Nanobody design against a DUF3052 domain-containing protein

The starting design was a 117-residue nanobody (VHH), modelled against helices, loops and strands of a DUF3052 domain-containing protein from Pseudomonadota, possibly one domain of it. All structures and outcomes here came from computational prediction and were not tested experimentally.

Target sequence: MKSLLDKLGFKPGMTGWVRNRPAAFDETLNLPDTIPDGPADLILSFVTGQDEIAAALDGAMPYYARGGRLWFAYPKKSGSVPSDITRDHGWTALADAGLLAVTQIALDDDWSALRFRYRDEIARLTRKGEAGQSQAA

Starting nanobody: QVQLQESGGGLVQAGGSLRLSCKASGIILSINQVTWYRQAPGKERELVALIAPGGYTYTVDSVKGRFTISRDNVQNTVYLEMNNLKPEDTAVYYCNAIDAVERKFYWGQGTQVTVSS

Co-folded model of the target and the binder:
């Protein structure tokens, strides 16, 4: 069974940063929760409402290098945490920054996570297939 | 030896304009993320604007519509055009670059912007 870190694409040797982690995830998302010294390979920000997303992006985006793993966790409709965020609504700040959702996973019964990537990165990956993937990662 | 050098700061009256420059050597800004931060006395450093390698830009709400970030690939320079300046924009402005290959931050030394009322 894959761990949550495996589902998020966290690999040995990567730097990770989790922001606003709920206590329920202390063990299963055991990543540093302090501001990293440099860019992070994986950033996971927990947000509860649409009004939090722009600030969460502001805090994460300077540490996000193109090609990394930029995740936002948000409450599920079916879960117990109230939210005005859905898979398709609330993400205008990311769209304005050129970031599109590319993957969704469930973290638990109450939380989903969306991964974002730059638009031109997505088009490049689709057209180039294996040959266009950077082997430097 | 990566070097980032900010310039273009100064004293300006409210409502005025300035253009800040971040010129780089040892790193190619067109393929790396470049961010402008600012820090007012007694406050934490805060994001102002960034430009991504693909040319996408992001500007925080407090300066949206007044500040524009851009890049000149020939000059290897990133700019921050600041219009309709307000006293609360007074700060030291810093340029930051992420080296996508080295996964490392580089910082300039900052340029002072002072907006008088």

Residues are numbered sequentially along each chain, not by an antibody scheme. The binder's framework residues Y37 and L47 lay against target P62, while Q33 in CDR1 hydrogen-bonded to target Y118 and the M61 backbone. In CDR2, Y56 rested on the target's A97, G98, Y118 and R119, and Y58 on its L57, D58 and A97. In CDR3, I98 and F105 met the target's P39 loop, and R103 formed a salt bridge with target D41. Each trial made one or two swaps in the incumbent, the best design so far.

1. I31E, in CDR1, was predicted to strengthen binding. Neither side chain touched the target consistently, so direct contacts did not explain the gain. Nearby, binder Q33 exchanged its hydrogen bond to target Y118 for one to the Y64 backbone. The variant became the incumbent.

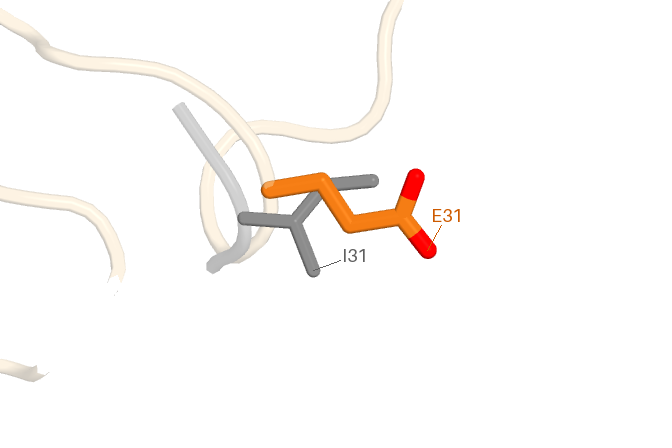
I31E, with no target residue close enough to draw; close-ups show the old side chain in gray, the new in orange and target residues in blue. Here and below, any dashes link polar atoms that lie close in one sampled model; the text counts only contacts that most of the models share.

2. Y56E in CDR2 and R103Y in CDR3 were together predicted to weaken binding sharply. The model could not place the variant with confidence. Y56 had covered target G98 and Y118 through D120, while R103 had bonded to target D41 and the G13 backbone. Either loss could have been responsible, and both swaps were dropped.

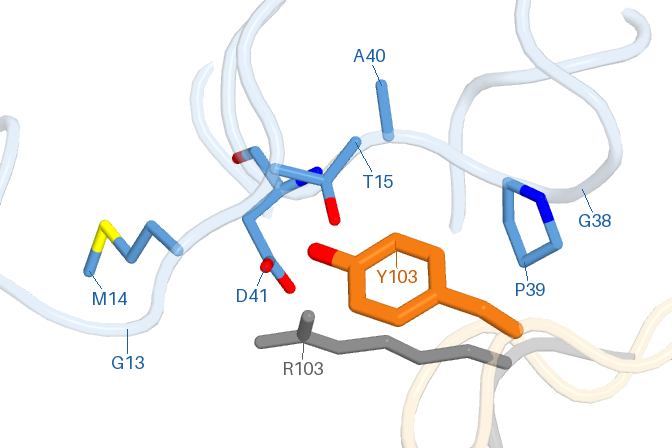
R103Y, overlaid on the earlier design's pose, near target G13, P39 and D41.

3. R103T was predicted to diminish binding. Threonine touched target P39 and hydrogen-bonded to D41, but the salt bridge and the bond to the G13 backbone were gone. A short, neutral side chain apparently could not replace arginine's reach and charge, so R103 stayed.

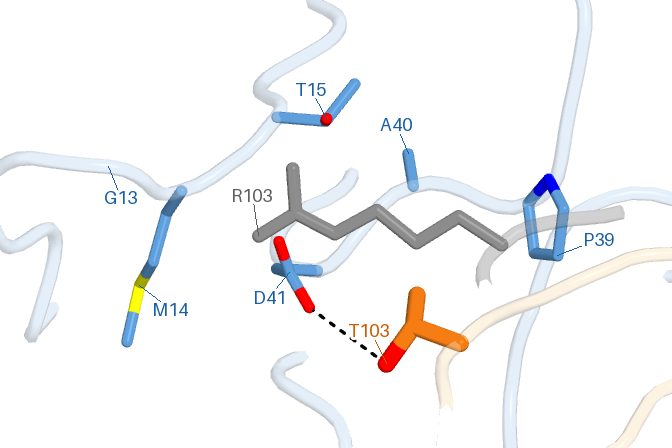
R103T beside target G13, P39 and D41.

4. F105L, in CDR3, was predicted to weaken binding greatly. Phenylalanine had lain against target D37, G38, P39 and Y63, whereas the leucine variant had no reliable pose. Leucine is also hydrophobic, which suggested that the flat ring mattered. The incumbent stood.

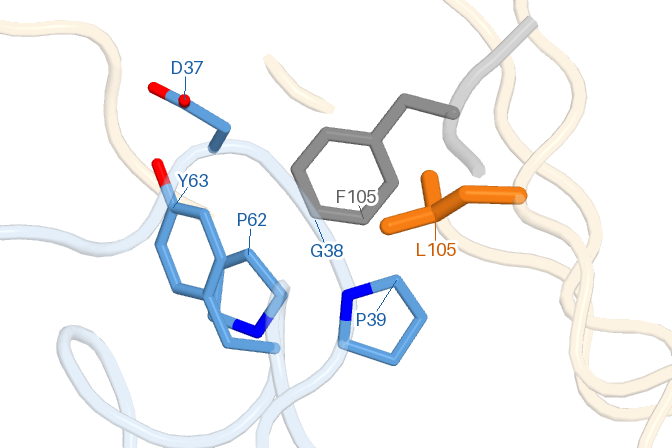
F105L with target D37, G38, P39 and Y63.

5. With F105Y, predicted binding diminished steeply. Tyrosine kept target G38 and P39 and hydrogen-bonded to the P62 backbone, but left D37 and Y63. The pose shifted, and binder P53 lost contact with target R66. Accommodating the hydroxyl may have pulled the ring out of place, and the swap was discarded.

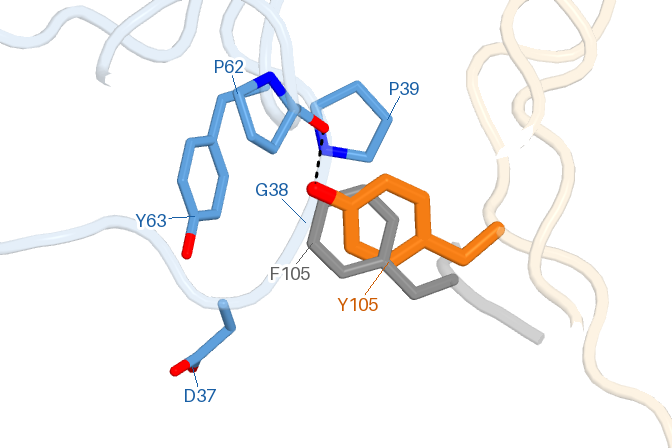
F105Y with target G38, P39, P62 and Y63.

6. F105M was also predicted to weaken binding substantially. Methionine still reached target G38, P39 and Y63, though not D37, and binder Q33 lost its bond to the target Y64 backbone. A flexible chain probably covered this surface less well than a rigid ring. F105 was retained.

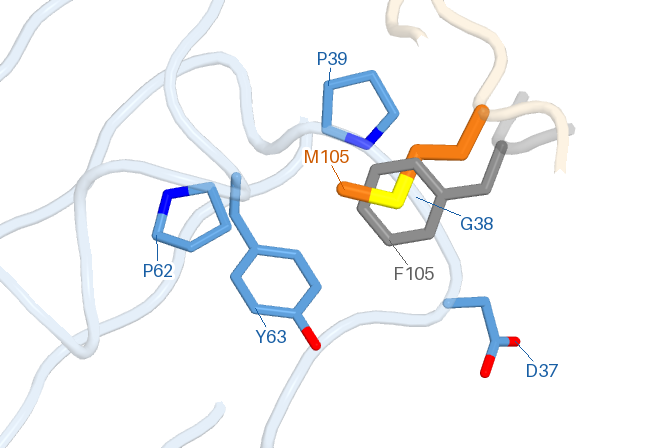
F105M against target D37, G38, P39 and Y63.

7. Y56L was predicted to diminish binding. Tyrosine had spanned target G98, Y118, R119 and D120 and hydrogen-bonded to the D120 backbone, but leucine reached only G98. New hydrogen bonds from binder Q33 to target Y118 and from the binder's G54 backbone to target D120 seemingly did not compensate. Y56 remained.

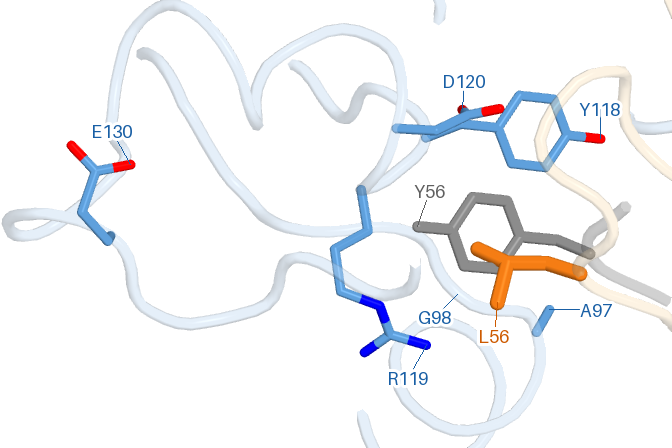
Y56L near target G98, Y118, R119 and D120.

8. P53Q in CDR2, combined with E102R in CDR3, was predicted to boost binding. Glutamine leaned on target R66 as proline had, and position 102 had no lasting contact before or after. The contacts offered no explanation, and neither swap could be credited alone. Both entered the incumbent.

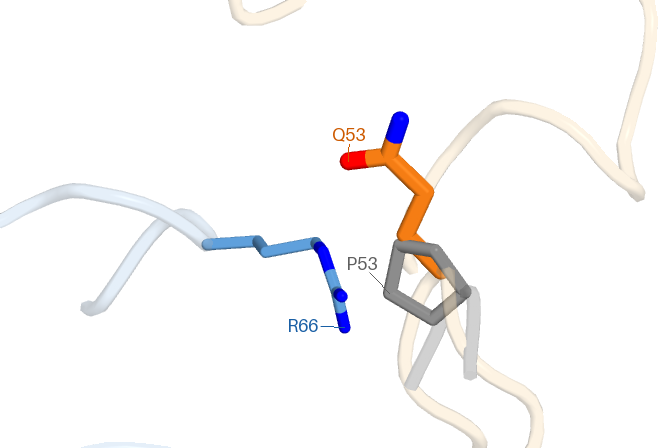
P53Q next to target R66.

9. Pairing Q33W in CDR1 with F105Q was predicted to weaken binding severely. No dependable pose emerged. Bulky tryptophan replaced the glutamine that had bonded to the target M61 backbone, and a polar amide replaced the ring on target G38, P39 and Y63. The earlier results at 105 made F105Q a plausible cause, but the effects could not be separated. Neither was kept.

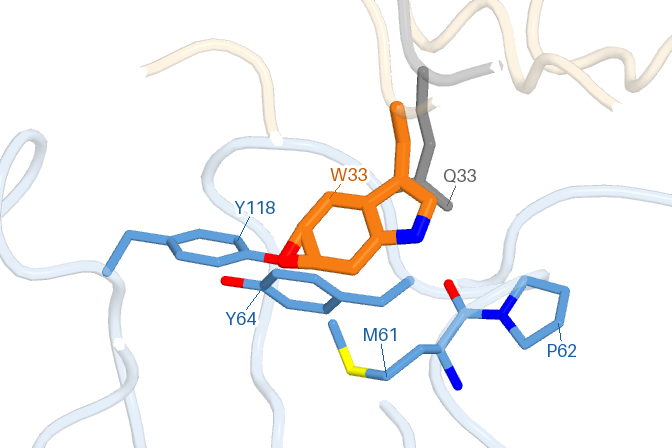
Q33W among target M61, P62, Y64 and Y118.

10. For Y58K, in CDR2, the prediction was greatly diminished binding. Tyrosine had hydrogen-bonded to target D58 and nestled against L57, D58, M61 and A97. Lysine made only a salt bridge to D58, and binder Y56 lost its hold on target D120. The charge pair was probably a poor exchange for the ring's hydrophobic contact, and the incumbent was unchanged.

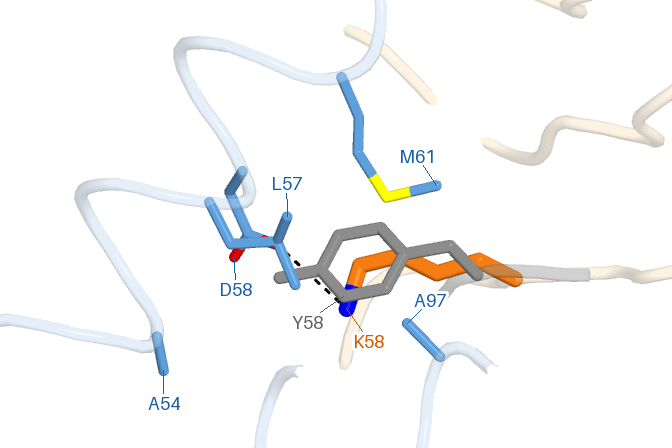
Y58K with target L57, D58, M61 and A97.

11. I98L, in CDR3, was predicted to strengthen binding. Isoleucine had touched only target P39, while leucine also reached Y63 and A65. Binder L50 gained contact with target P62, and binder F105 with target D37. Moving the branch point outward likely filled this largely nonpolar patch better. This became the incumbent.

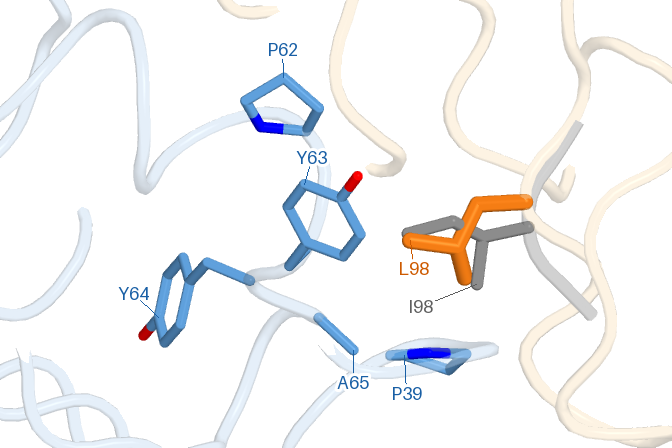
I98L beside target P39, Y63 and A65.

12. Y56R was predicted to weaken binding heavily. Arginine merely grazed target Y118, giving up tyrosine's broad contact and its bond to the D120 backbone. As with leucine, a side chain without the ring seemed unable to cover this surface. The swap was set aside.

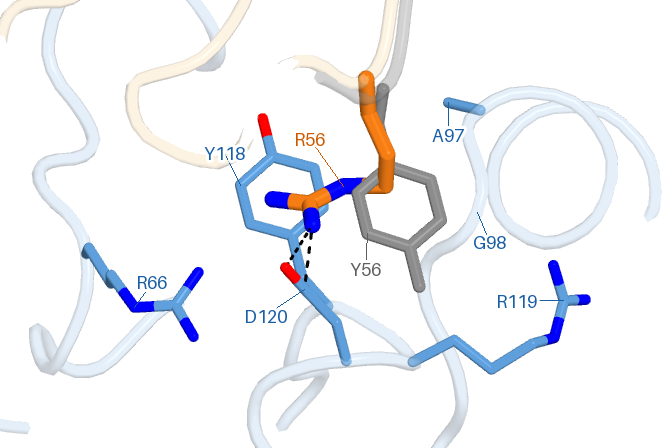
Y56R near target G98, Y118, R119 and D120.

13. F105Y, now in the incumbent carrying L98, was predicted to diminish binding, though less than in trial 5. Tyrosine again bonded to the target P62 backbone while leaving D37 and Y63, and binder L50 lost target P62. The repeat suggested that this hydrogen bond was not worth the lost packing. F105 stayed.

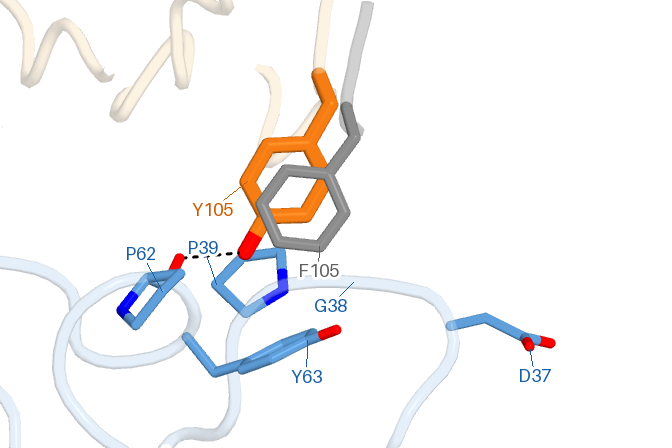
F105Y alongside target D37, P39, P62 and Y63.

14. L50Y and Y56W, both in CDR2, were predicted to weaken binding considerably. Y50 kept target M61 but lost P62. W56 covered target A97, G98, Y118 and R119 and hydrogen-bonded to D120, but lacked tyrosine's bond to that residue's backbone. Binder Y58 and V60 lost contact with target M61 and D58, respectively. The larger side chains may have crowded the interface, though neither was tested alone. Both were dropped.

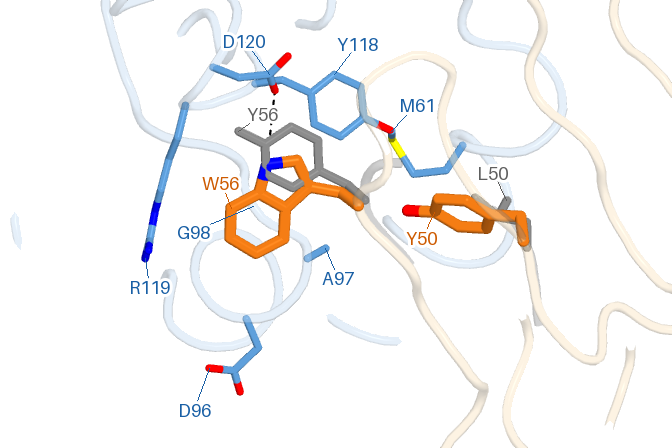
L50Y and Y56W with target M61, A97, G98, Y118, R119 and D120.

15. R103Q was predicted to diminish binding drastically. In this incumbent, arginine paired with target D41 and hydrogen-bonded to the P39 backbone. The glutamine variant could not be confidently positioned. Glutamine can donate hydrogen bonds but is neutral, which again pointed to the salt bridge. R103 was kept.

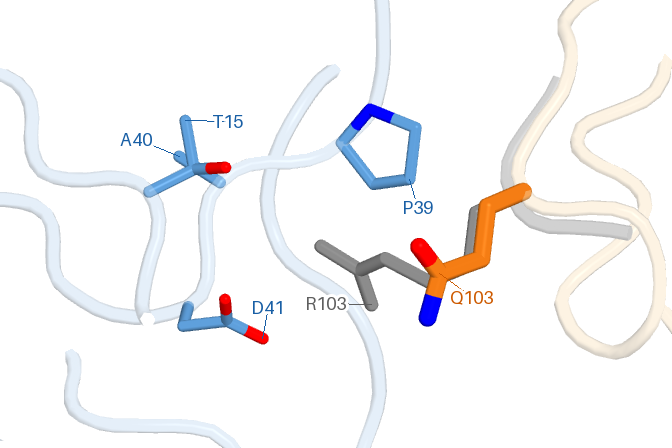
R103Q, superimposed on the earlier design's pose, near target T15, P39 and D41.

16. Q53V with T57M, both in CDR2, left predicted binding essentially unchanged. V53 stayed against target R66 and added a hydrogen bond to it through its own backbone, while position 57 still only brushed target D96 and A97. Binder R103 lost its bond to the target P39 backbone. Both positions appeared tolerant, unless the effects cancelled. The incumbent stood.

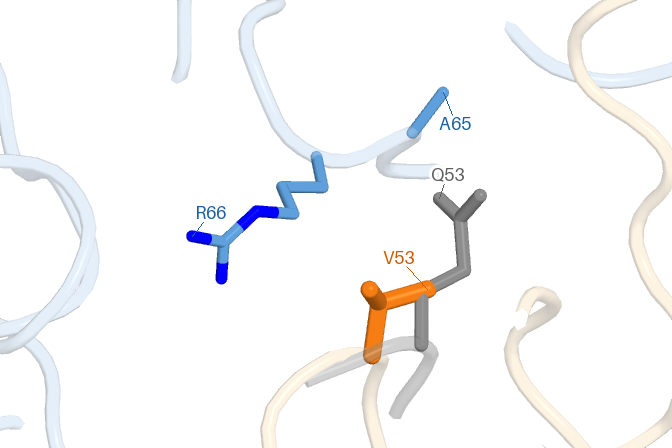
Q53V beside target A65 and R66.

17. R103Y, this time alone, was predicted to weaken binding sharply. As in trial 2, the model found no trustworthy pose. Tyrosine could not supply a positive charge to target D41, and this swap alone might have accounted for the earlier result. It was not adopted.

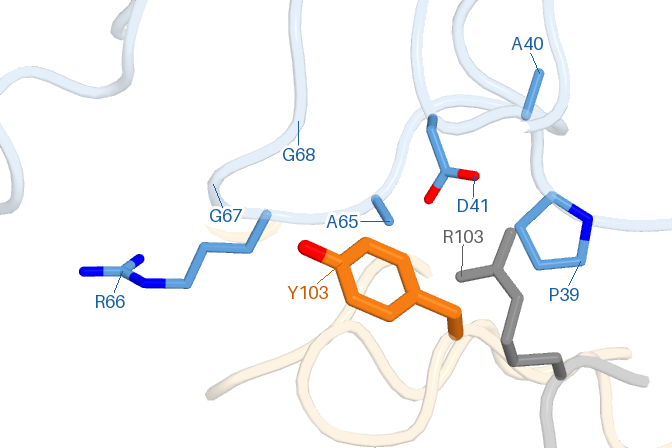
R103Y near target P39, A40 and D41.

The best design overall came from trial 11 and carried I31E, P53Q, I98L and E102R. It was predicted to bind far more strongly than the starting design, and its interface was modelled with confidence.

Final nanobody: QVQLQESGGGLVQAGGSLRLSCKASGIILSENQVTWYRQAPGKERELVALIAQGGYTYTVDSVKGRFTISRDNVQNTVYLEMNNLKPEDTAVYYCNALDAVRRKFYWGQGTQVTVSS

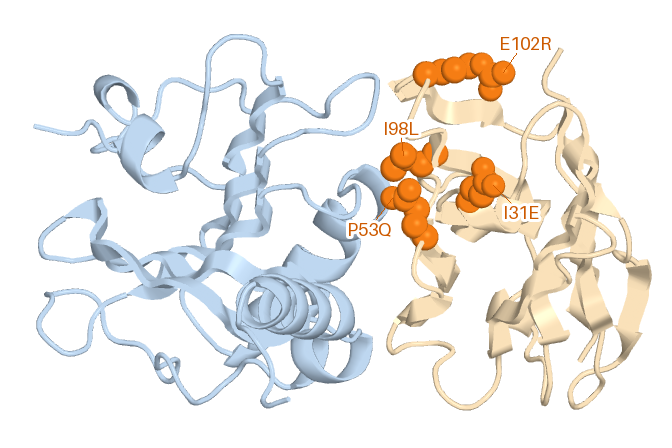
The final complex, with the target in pale blue, the binder in pale orange and the side chains that differ from the start as orange spheres.

Against this target, the predictions favored an interface carried by three aromatic rings and a positive charge. Binder position 105 preferred phenylalanine over the target's G38, P39 and Y63. Position 56 preferred tyrosine across target G98 and Y118 through D120, and position 58 tyrosine against target L57, D58, M61 and A97. Position 103 preferred arginine opposite target D41, and leucine at 98 suited target P39, Y63 and A65 better than isoleucine. The predictions argued against neutral residues at 103, a hydroxyl on the ring at 105, enlarging 50 and 56 together, and trading any of the three rings for an aliphatic or charged side chain, even one that gained a salt bridge.